# Mutating a minibinder against SarZ

The target is the HTH-type transcriptional regulator SarZ, from Bacillaceae.

Target sequence: MDVEFFNECWTDLYYFLHYKHEEKLTHQNVRCMQAVKKKTKASVADLAKVLGVTHHSASEHVKRLMEKGYLQKERSPIDKRTVYVKLTETGEEVLKRNSELDDQKLKIVLDHLSEEEQLSAMAVFKKLREEARNVYGR

Starting minibinder: SASPATMQRLMDVMSTPFFWVQLFGEGNEAANRLLNRLDRHIEEDDVTDEQVEAMRDEFREILRNA

Predicted structure:
Amino acid sequence: MDVEFFNECWTDLYYFLHYKHEEKLTHQNVRCMQAVKKKTKASVADLAKVLGVTHHSASEHVKRLMEKGYLQKERSPIDKRTVYVKLTETGEEVLKRNSELDDQKLKIVLDHLSEEEQLSAMAVFKKLREEARNVYGR
Amino acid sequence: SASPATMQRLMDVMSTPFFWVQLFGEGNEAANRLLNRLDRHIEEDDVTDEQVEAMRDEFREILRNA
Repeated sequence: MDVEFFNECWTDLYYFLHYKHEEKLTHQNVRCMQAVKKKTKASVADLAKVLGVTHHSASEHVKRLMEKGYLQKERSPIDKRTVYVKLTETGEEVLKRNSELDDQKLKIVLDHLSEEEQLSAMAVFKKLREEARNVYGR
Repeated sequence: SASPATMQRLMDVMSTPFFWVQLFGEGNEAANRLLNRLDRHIEEDDVTDEQVEAMRDEFREILRNA
């Protein structure tokens, strides 16, 4: 298996099929938002660990994303001293546009494949996701 | 400050997929340093077209040597 060619195909798909990027976001902004989306009840400390930065730096990232309207803080209903970070509805939409393929472009390209090819591609992607989650997911 | 077109091209370099999804994985220090430079330019709005092209070429070199 030529892993470099596989990666090239993957990155070409993103290059051709990504949404138009309309927001001024850094890679750390996107990583922070992704971490928030993937972790139930993310604290600033959790985000600092994921991003590989100090707590102060993670707090500044959260603050700036809150100022942009993409993140919000939520107090625990059980312990008011506990504060979690979550995506706003706008934040979910912005993250999608800056990390995912454009659904409409993807549909157009997939429609050029035969039905059998479409089903096979979906099965392989599902299996790859499952294996990646098994090996690296926690 | 950079023009909107120049800034868009800089953000496109960060989105260019053959460098980022795989190389941003935790082990590539050269890619991480270049991503941090890109972030600084985005935050400071201080990049030229020549700098954008140079960083794009640097990312291509990192991938070729990975």

All structures and binding outcomes here are computed predictions, with no affinity measurements behind them.

## Trial 1

Arg56Trp + Leu63Lys changes two residues in binder helix 3, neither in steady contact with the target. Predicted affinity rises sharply, and the variant becomes the parent sequence, on which further mutations are made.

Trp56 packs against target Tyr15, while Lys63 only grazes target Asp12. Binder Met7, Gln8 and Met11 also gain contacts with target Lys24, Lys20 and His21, respectively. The new aromatic pairing is a plausible cause, though neither mutation is tested alone.

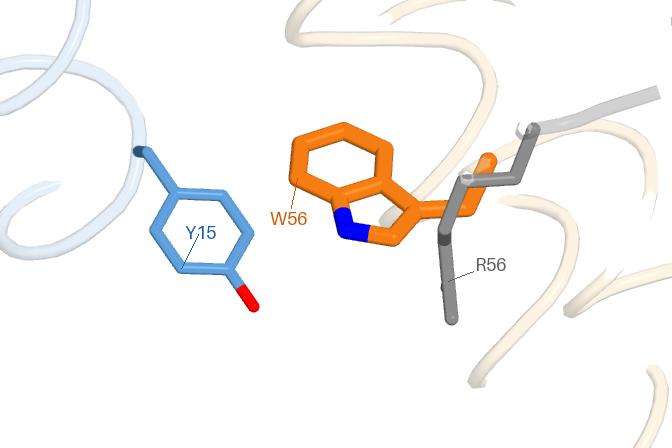
Arg56Trp beside target Tyr15, with the old side chain gray, the new one orange and target residues blue. In every panel, a dashed line is a polar contact in that particular model; only those that persist from model to model count as bonds in the text.

## Trial 2

Met11Leu alters a helix 1 residue lying against target His21, Lys24 and Leu25. The modelled interface deteriorates badly.

Leu11 only brushes the target loop. Binder Ser15 loses its hydrogen bond to target His21, and binder Phe19 and Trp20 leave target Thr11. In this background, the shorter, branched leucine may seat the helix less well.

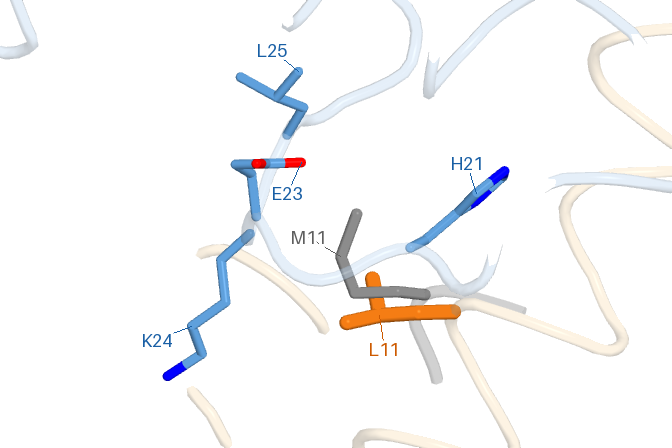
Met11Leu with target His21, Glu23, Lys24 and Leu25.

## Trial 3

Next comes Ser15Thr + Phe19Met + Leu23Glu + Asp39Glu. In helix 1, Ser15 hydrogen-bonds to target His21, Phe19 covers target Trp10, Thr11 and Tyr14, and Leu23 grazes that tryptophan. Asp39, in helix 2, touches target Thr26 and hydrogen-bonds to target His27.

The variant is far inferior by the score, with no reliable placement on the target. Losing an aromatic ring or lengthening a hydrogen-bonding side chain could each contribute.

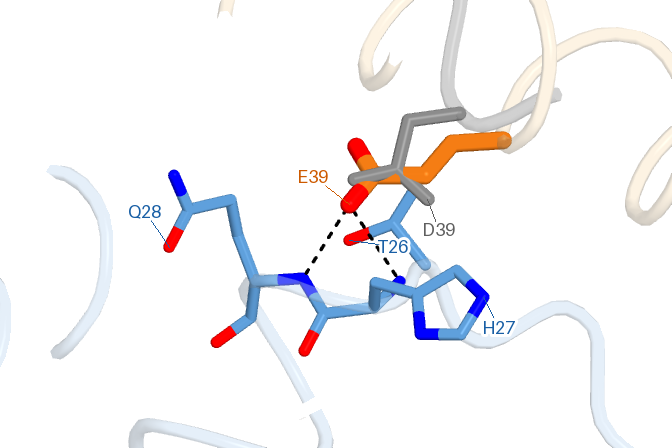
Asp39Glu with target Thr26, His27 and Gln28.

## Trial 4

Ala2Pro + Met11Leu pairs a change at a noncontacting N-terminal loop position with replacement of the methionine against target His21, Lys24 and Leu25. This is expected to be a much weaker binder.

Pro2 makes no steady contact, and Leu11 again skims the target loop. Met11Leu alone was already costly, so the proline evidently offers no rescue.

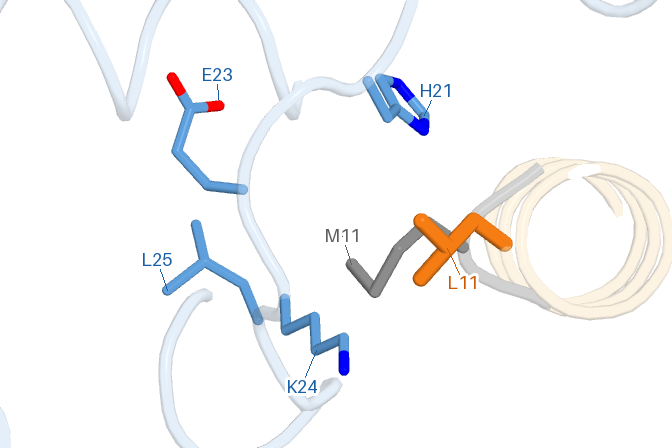
Met11Leu near target His21, Glu23, Lys24 and Leu25.

## Trial 5

Glu29Val changes a helix 2 residue with no steady target contact. Predicted affinity falls steeply.

Val29 makes none either, yet binder Met11, Asp12 and Ser15 lose packing on target Leu25, His18 and His21, respectively. Valine's low helix propensity might shift the fold, but the contacts do not establish a cause.

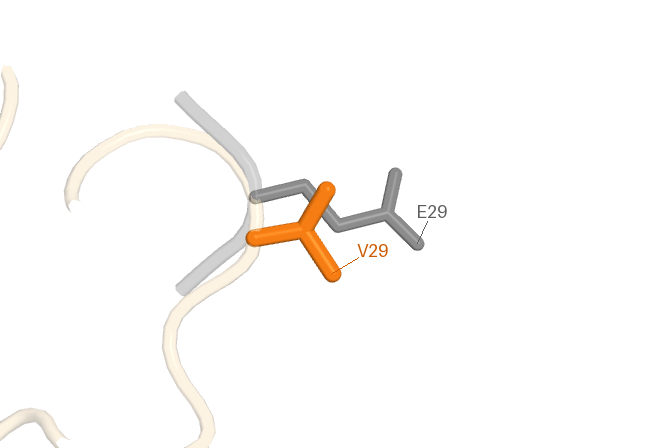
Glu29Val, with no target residue near enough to draw.

## Trial 6

In Asp12Glu + Met14Arg + Phe19Arg + Leu35Phe, all the old residues touch the target. Asp12 meets target His18, Met14 target Thr26 and His27, Phe19 the target patch around Trp10, and Leu35, from helix 2, target His27. By the score, the result is greatly inferior.

Arg14 adds hydrogen bonds to target Asn98 and the backbone of target Leu25, and Phe35 still meets target His27. However, Glu12 makes only glancing contact and Arg19 abandons the aromatic patch. The new polar bonds probably cannot repay the lost packing.

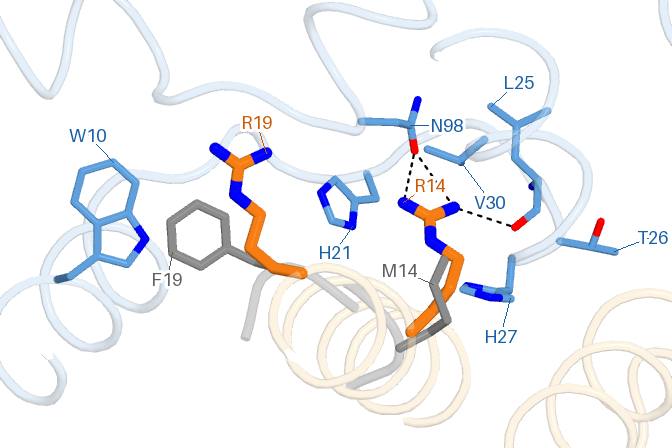
Met14Arg and Phe19Arg amid target Trp10, Leu25, Thr26, His27 and Asn98.

## Trial 7

Glu43His replaces a helix 2 residue resting on target Thr26. The modelled interface deteriorates severely, leaving no dependable binding orientation.

A rigid imidazole may fit poorly here, although there are no trustworthy new contacts to confirm that.

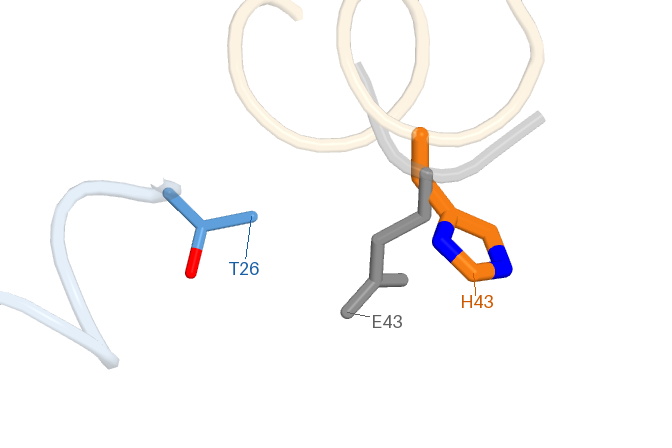
Glu43His beside target Thr26.

## Trial 8

Pro17Thr changes a helix 1 position that has no steady contact with the target. The variant is expected to be a much stronger binder and becomes the parent sequence.

Thr17 also stays clear of the target, but binder Ser15 gains packing on target Tyr14, and binder Phe18 on target Gln34. Binder Gln8 loses a hydrogen bond to the target His21 backbone, and binder Asp12 leaves target His18. Removing proline restores a backbone NH and may let the helix present its neighbors better.

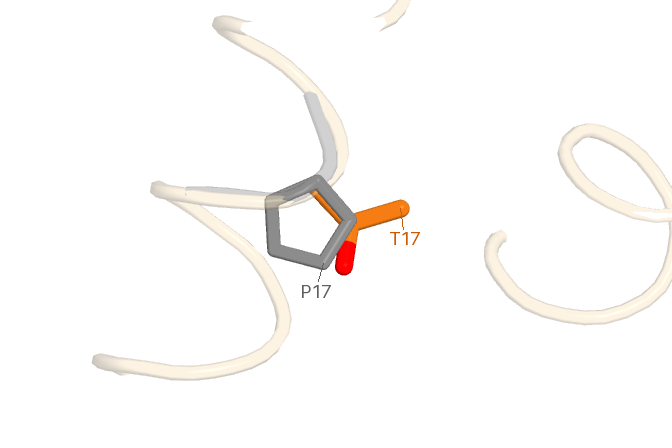
Pro17Thr, with no target residue within drawing range.

## Trial 9

Phe24Ser + Leu35Val + Asp39Thr + Lys63Asn spans all three helices. Phe24 packs on target Asn7 and Trp10, Leu35 and Asp39 engage target His27, and Lys63 grazes target Thr11. Predicted affinity drops heavily, and the complex cannot be modelled with confidence.

Smaller hydrophobic surfaces and the missing carboxylate are plausible causes that cannot be separated here.

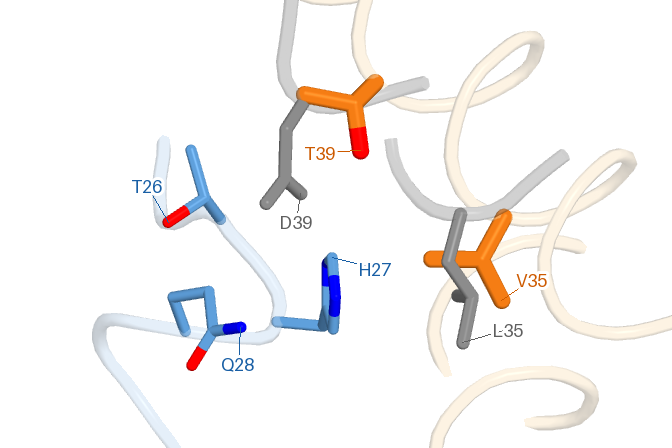
Asp39Thr and Leu35Val with target Thr26, His27 and Gln28.

## Trial 10

Phe18Val + Phe24Met replaces two helix 1 rings. Phe18 spans target His27, Val30, Arg31 and Gln34, while Phe24 lies on target Asn7 and Trp10. The pair is inferior by the score.

Val18 reaches only target His27, and Met24 only target Asn7. Valine seems too small to cover the surface that Phe18 does, though Met24 may share the cost.

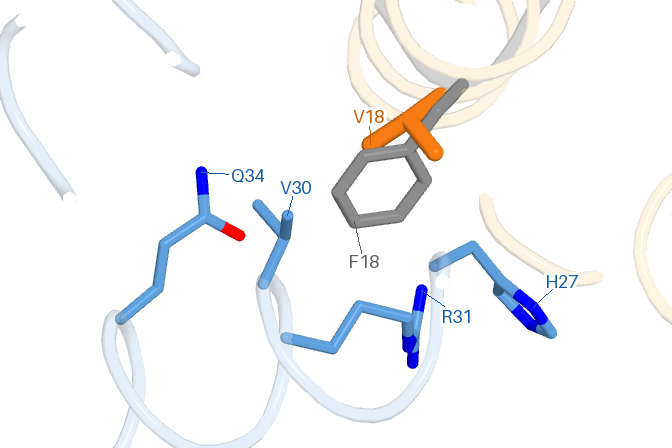
Phe18Val facing target His27, Val30, Arg31 and Gln34.

## Trial 11

Gln8Leu + Ser15Asn + Phe19Arg + Leu35Phe follows. Gln8 touches target Lys20, Ser15 target Tyr14 and His21, Phe19 target Trp10, Thr11 and Tyr14, and Leu35 target His27. A far weaker binder is expected.

Leu8 and Phe35 keep their partners, and Asn15 hydrogen-bonds to target His21 and Asn98. Arg19 retains only target Tyr14. As in trial 6, extra hydrogen bonding appears not to offset lost packing, although both variants also carry Leu35Phe.

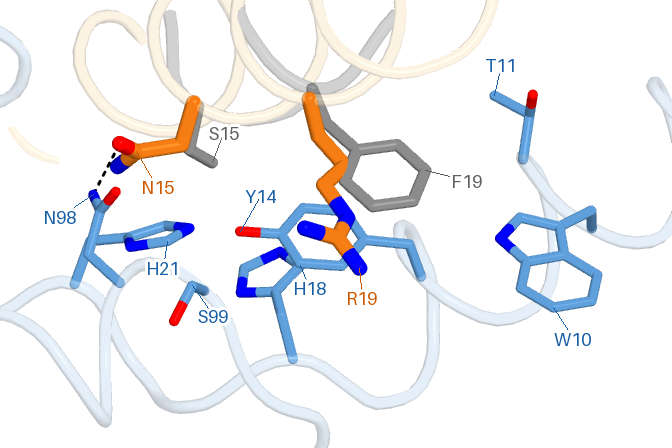
Phe19Arg and Ser15Asn among target Trp10, Thr11, Tyr14, His21 and Asn98.

## Trial 12

The mutations are Met11Leu + Phe24His + Glu43Leu + Glu44Asp. Met11 now touches target His21 and Leu25, Phe24 target Asn7 and Trp10, and Glu43 target Thr26; Glu44, in helix 2, has no steady partner. The modelled interface improves, and all four enter the parent sequence.

Leu11 packs on target His21 and Leu43 on target Thr26, while His24 and Asp44 make no steady contact. Glu26, in a binder loop, gains a salt bridge to target Arg31. That bridge, or leucine against the threonine methyl, may help, but no mutation earns individual credit. Met11Leu was costly earlier, so its effect either depends on context or is outweighed here.

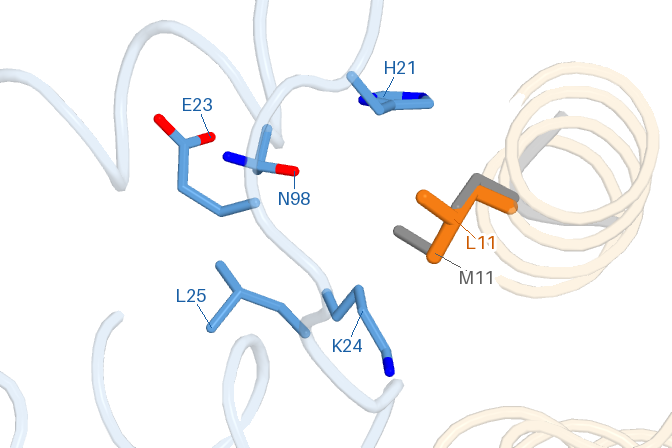
Met11Leu with target His21, Glu23, Lys24, Leu25 and Asn98.

## Trial 13

Thr16Ile + Gln22Glu alters two helix 1 residues, the first packing on target Tyr15 and the second hydrogen-bonding to target Gln34. Predicted affinity falls a long way.

Ile16 spreads across target Tyr14, Tyr15 and His18, and binder Ser15 gains a hydrogen bond to that Tyr14. Glu22, however, scarcely reaches target Gln34. Exchanging an amide for a charge that cannot donate a hydrogen bond may be the problem, or isoleucine may crowd the site.

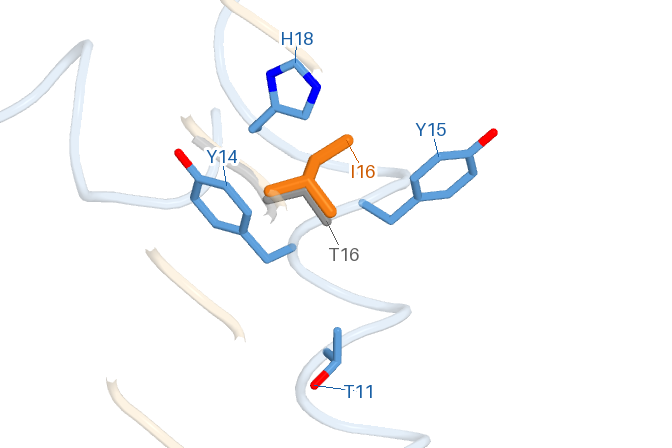
Thr16Ile against target Thr11, Tyr14, Tyr15 and His18.

## Trial 14

Phe18Ile + Gln22Asn + Leu35Lys + Asp45Ser changes Phe18, which stretches from target His27 to Gln34, and Gln22 and Leu35, which meet target Gln34 and His27, respectively. Asp45, in a binder loop, forms a salt bridge with target Lys24. The variant is much inferior by the score, and its position on the target is uncertain.

Ring packing, amide reach and charge pairing are probably compromised together.

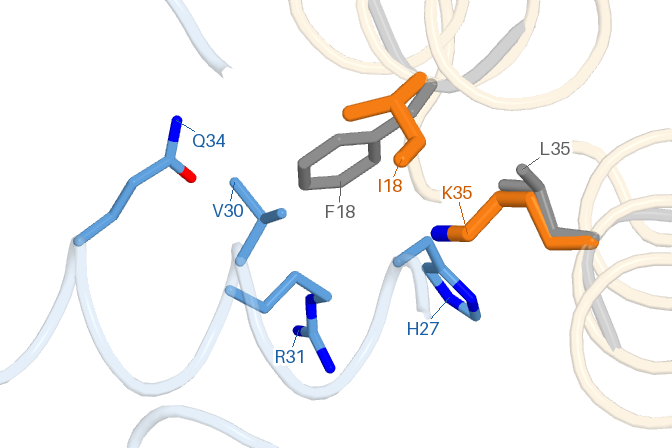
Phe18Ile and Leu35Lys, laid onto the earlier design's pose, with target His27, Val30, Arg31 and Gln34.

## Trial 15

Asp39Ser shortens the residue that packs on target Thr26 and His27 and hydrogen-bonds to the target's His27 side chain and His27 and Gln28 backbone. The modelled interface deteriorates markedly.

Ser39 keeps a hydrogen bond to target His27 but loses the backbone bonds. Binder Ile42 leaves target Leu25 and Thr26, and the binder's Glu26 salt bridge disappears. Aspartate probably caps the exposed NH groups at the start of this target helix, with a reach and charge that serine lacks.

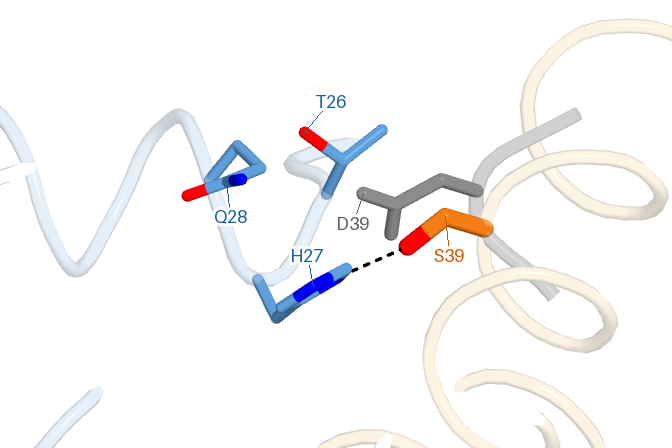
Asp39Ser beside target Thr26, His27 and Gln28.

## Trial 16

Leu35Met swaps the hydrophobic side chain resting on target His27. Predicted affinity is sharply reduced.

Met35 packs on the same histidine, so the contacts do not explain the loss. Leucine's particular shape may matter.

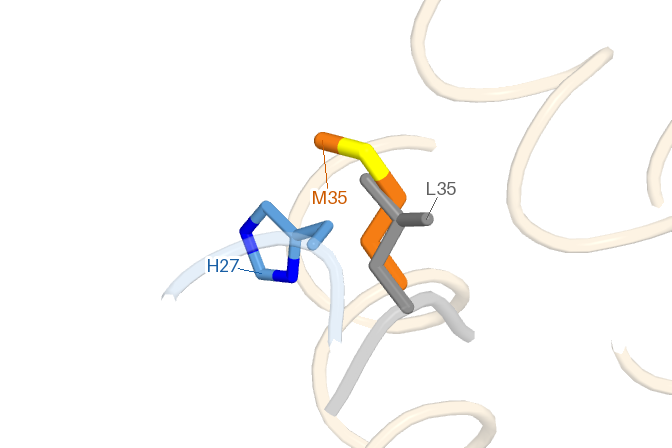
Leu35Met against target His27.

## Trial 17

In Phe19Tyr + Leu23Arg + Leu35Phe + Ile42Pro, Phe19 and Leu23 together cover target Asn7, Trp10, Thr11 and Tyr14. Leu35 meets target His27, and Ile42, in helix 2, lies along target Lys24, Leu25 and Thr26. The variant is expected to be a far weaker binder, with no credible docked arrangement.

Proline may disrupt helix 2, while the hydroxyl and charge may suit the aromatic patch poorly.

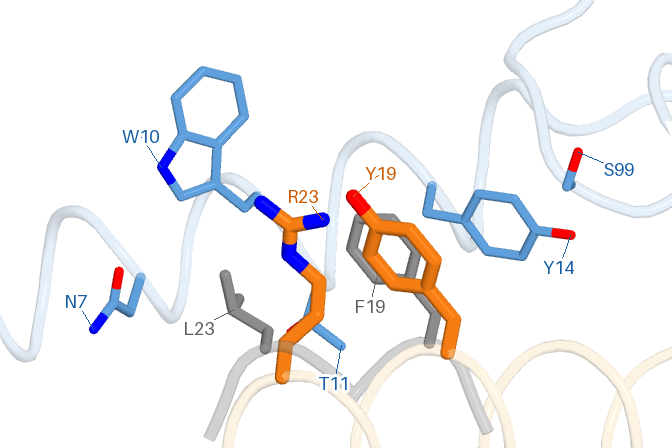
Phe19Tyr and Leu23Arg, laid onto the earlier design's pose, near target Asn7, Trp10, Thr11 and Tyr14.

## What the predictions favor

The best design comes from trial 12 and carries Met11Leu + Pro17Thr + Phe24His + Glu43Leu + Glu44Asp + Arg56Trp + Leu63Lys. Its interface is confidently modelled, and its predicted affinity is far above the starting design's.

Final sequence: SASPATMQRLLDVMSTTFFWVQLHGEGNEAANRLLNRLDRHILDDDVTDEQVEAMWDEFREIKRNA

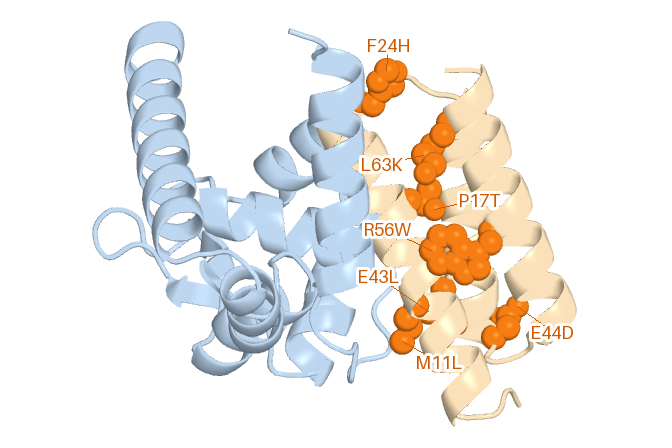
The final complex, with the target pale blue, the binder pale orange and side chains that differ from the start as orange spheres.

The predictions favor aromatic and hydrophobic cover on the target helices: binder Phe19 and Leu23 around target Trp10, binder Phe18 between target His27 and Gln34, and binder Trp56 on target Tyr15. Support for these comes from combined mutations. Single mutations argue more directly for binder Asp39, a short carboxylate at the backbone of target His27 and Gln28, for Leu35 beside it, and for threonine over proline at binder position 17.

Binder Ile42 and Leu43 supply aliphatic packing around target Thr26. The favored design also keeps polar links from binder Ser15, Gln22, Glu26 and Asp45 to target His21, Gln34, Arg31 and Lys24, respectively.

The models discourage shrinking binder Phe18, charging binder position 19, and placing histidine at binder position 43 or valine at 29. Extra hydrogen bonds are not expected to make up for lost packing, and even positions that never touch the target deserve care.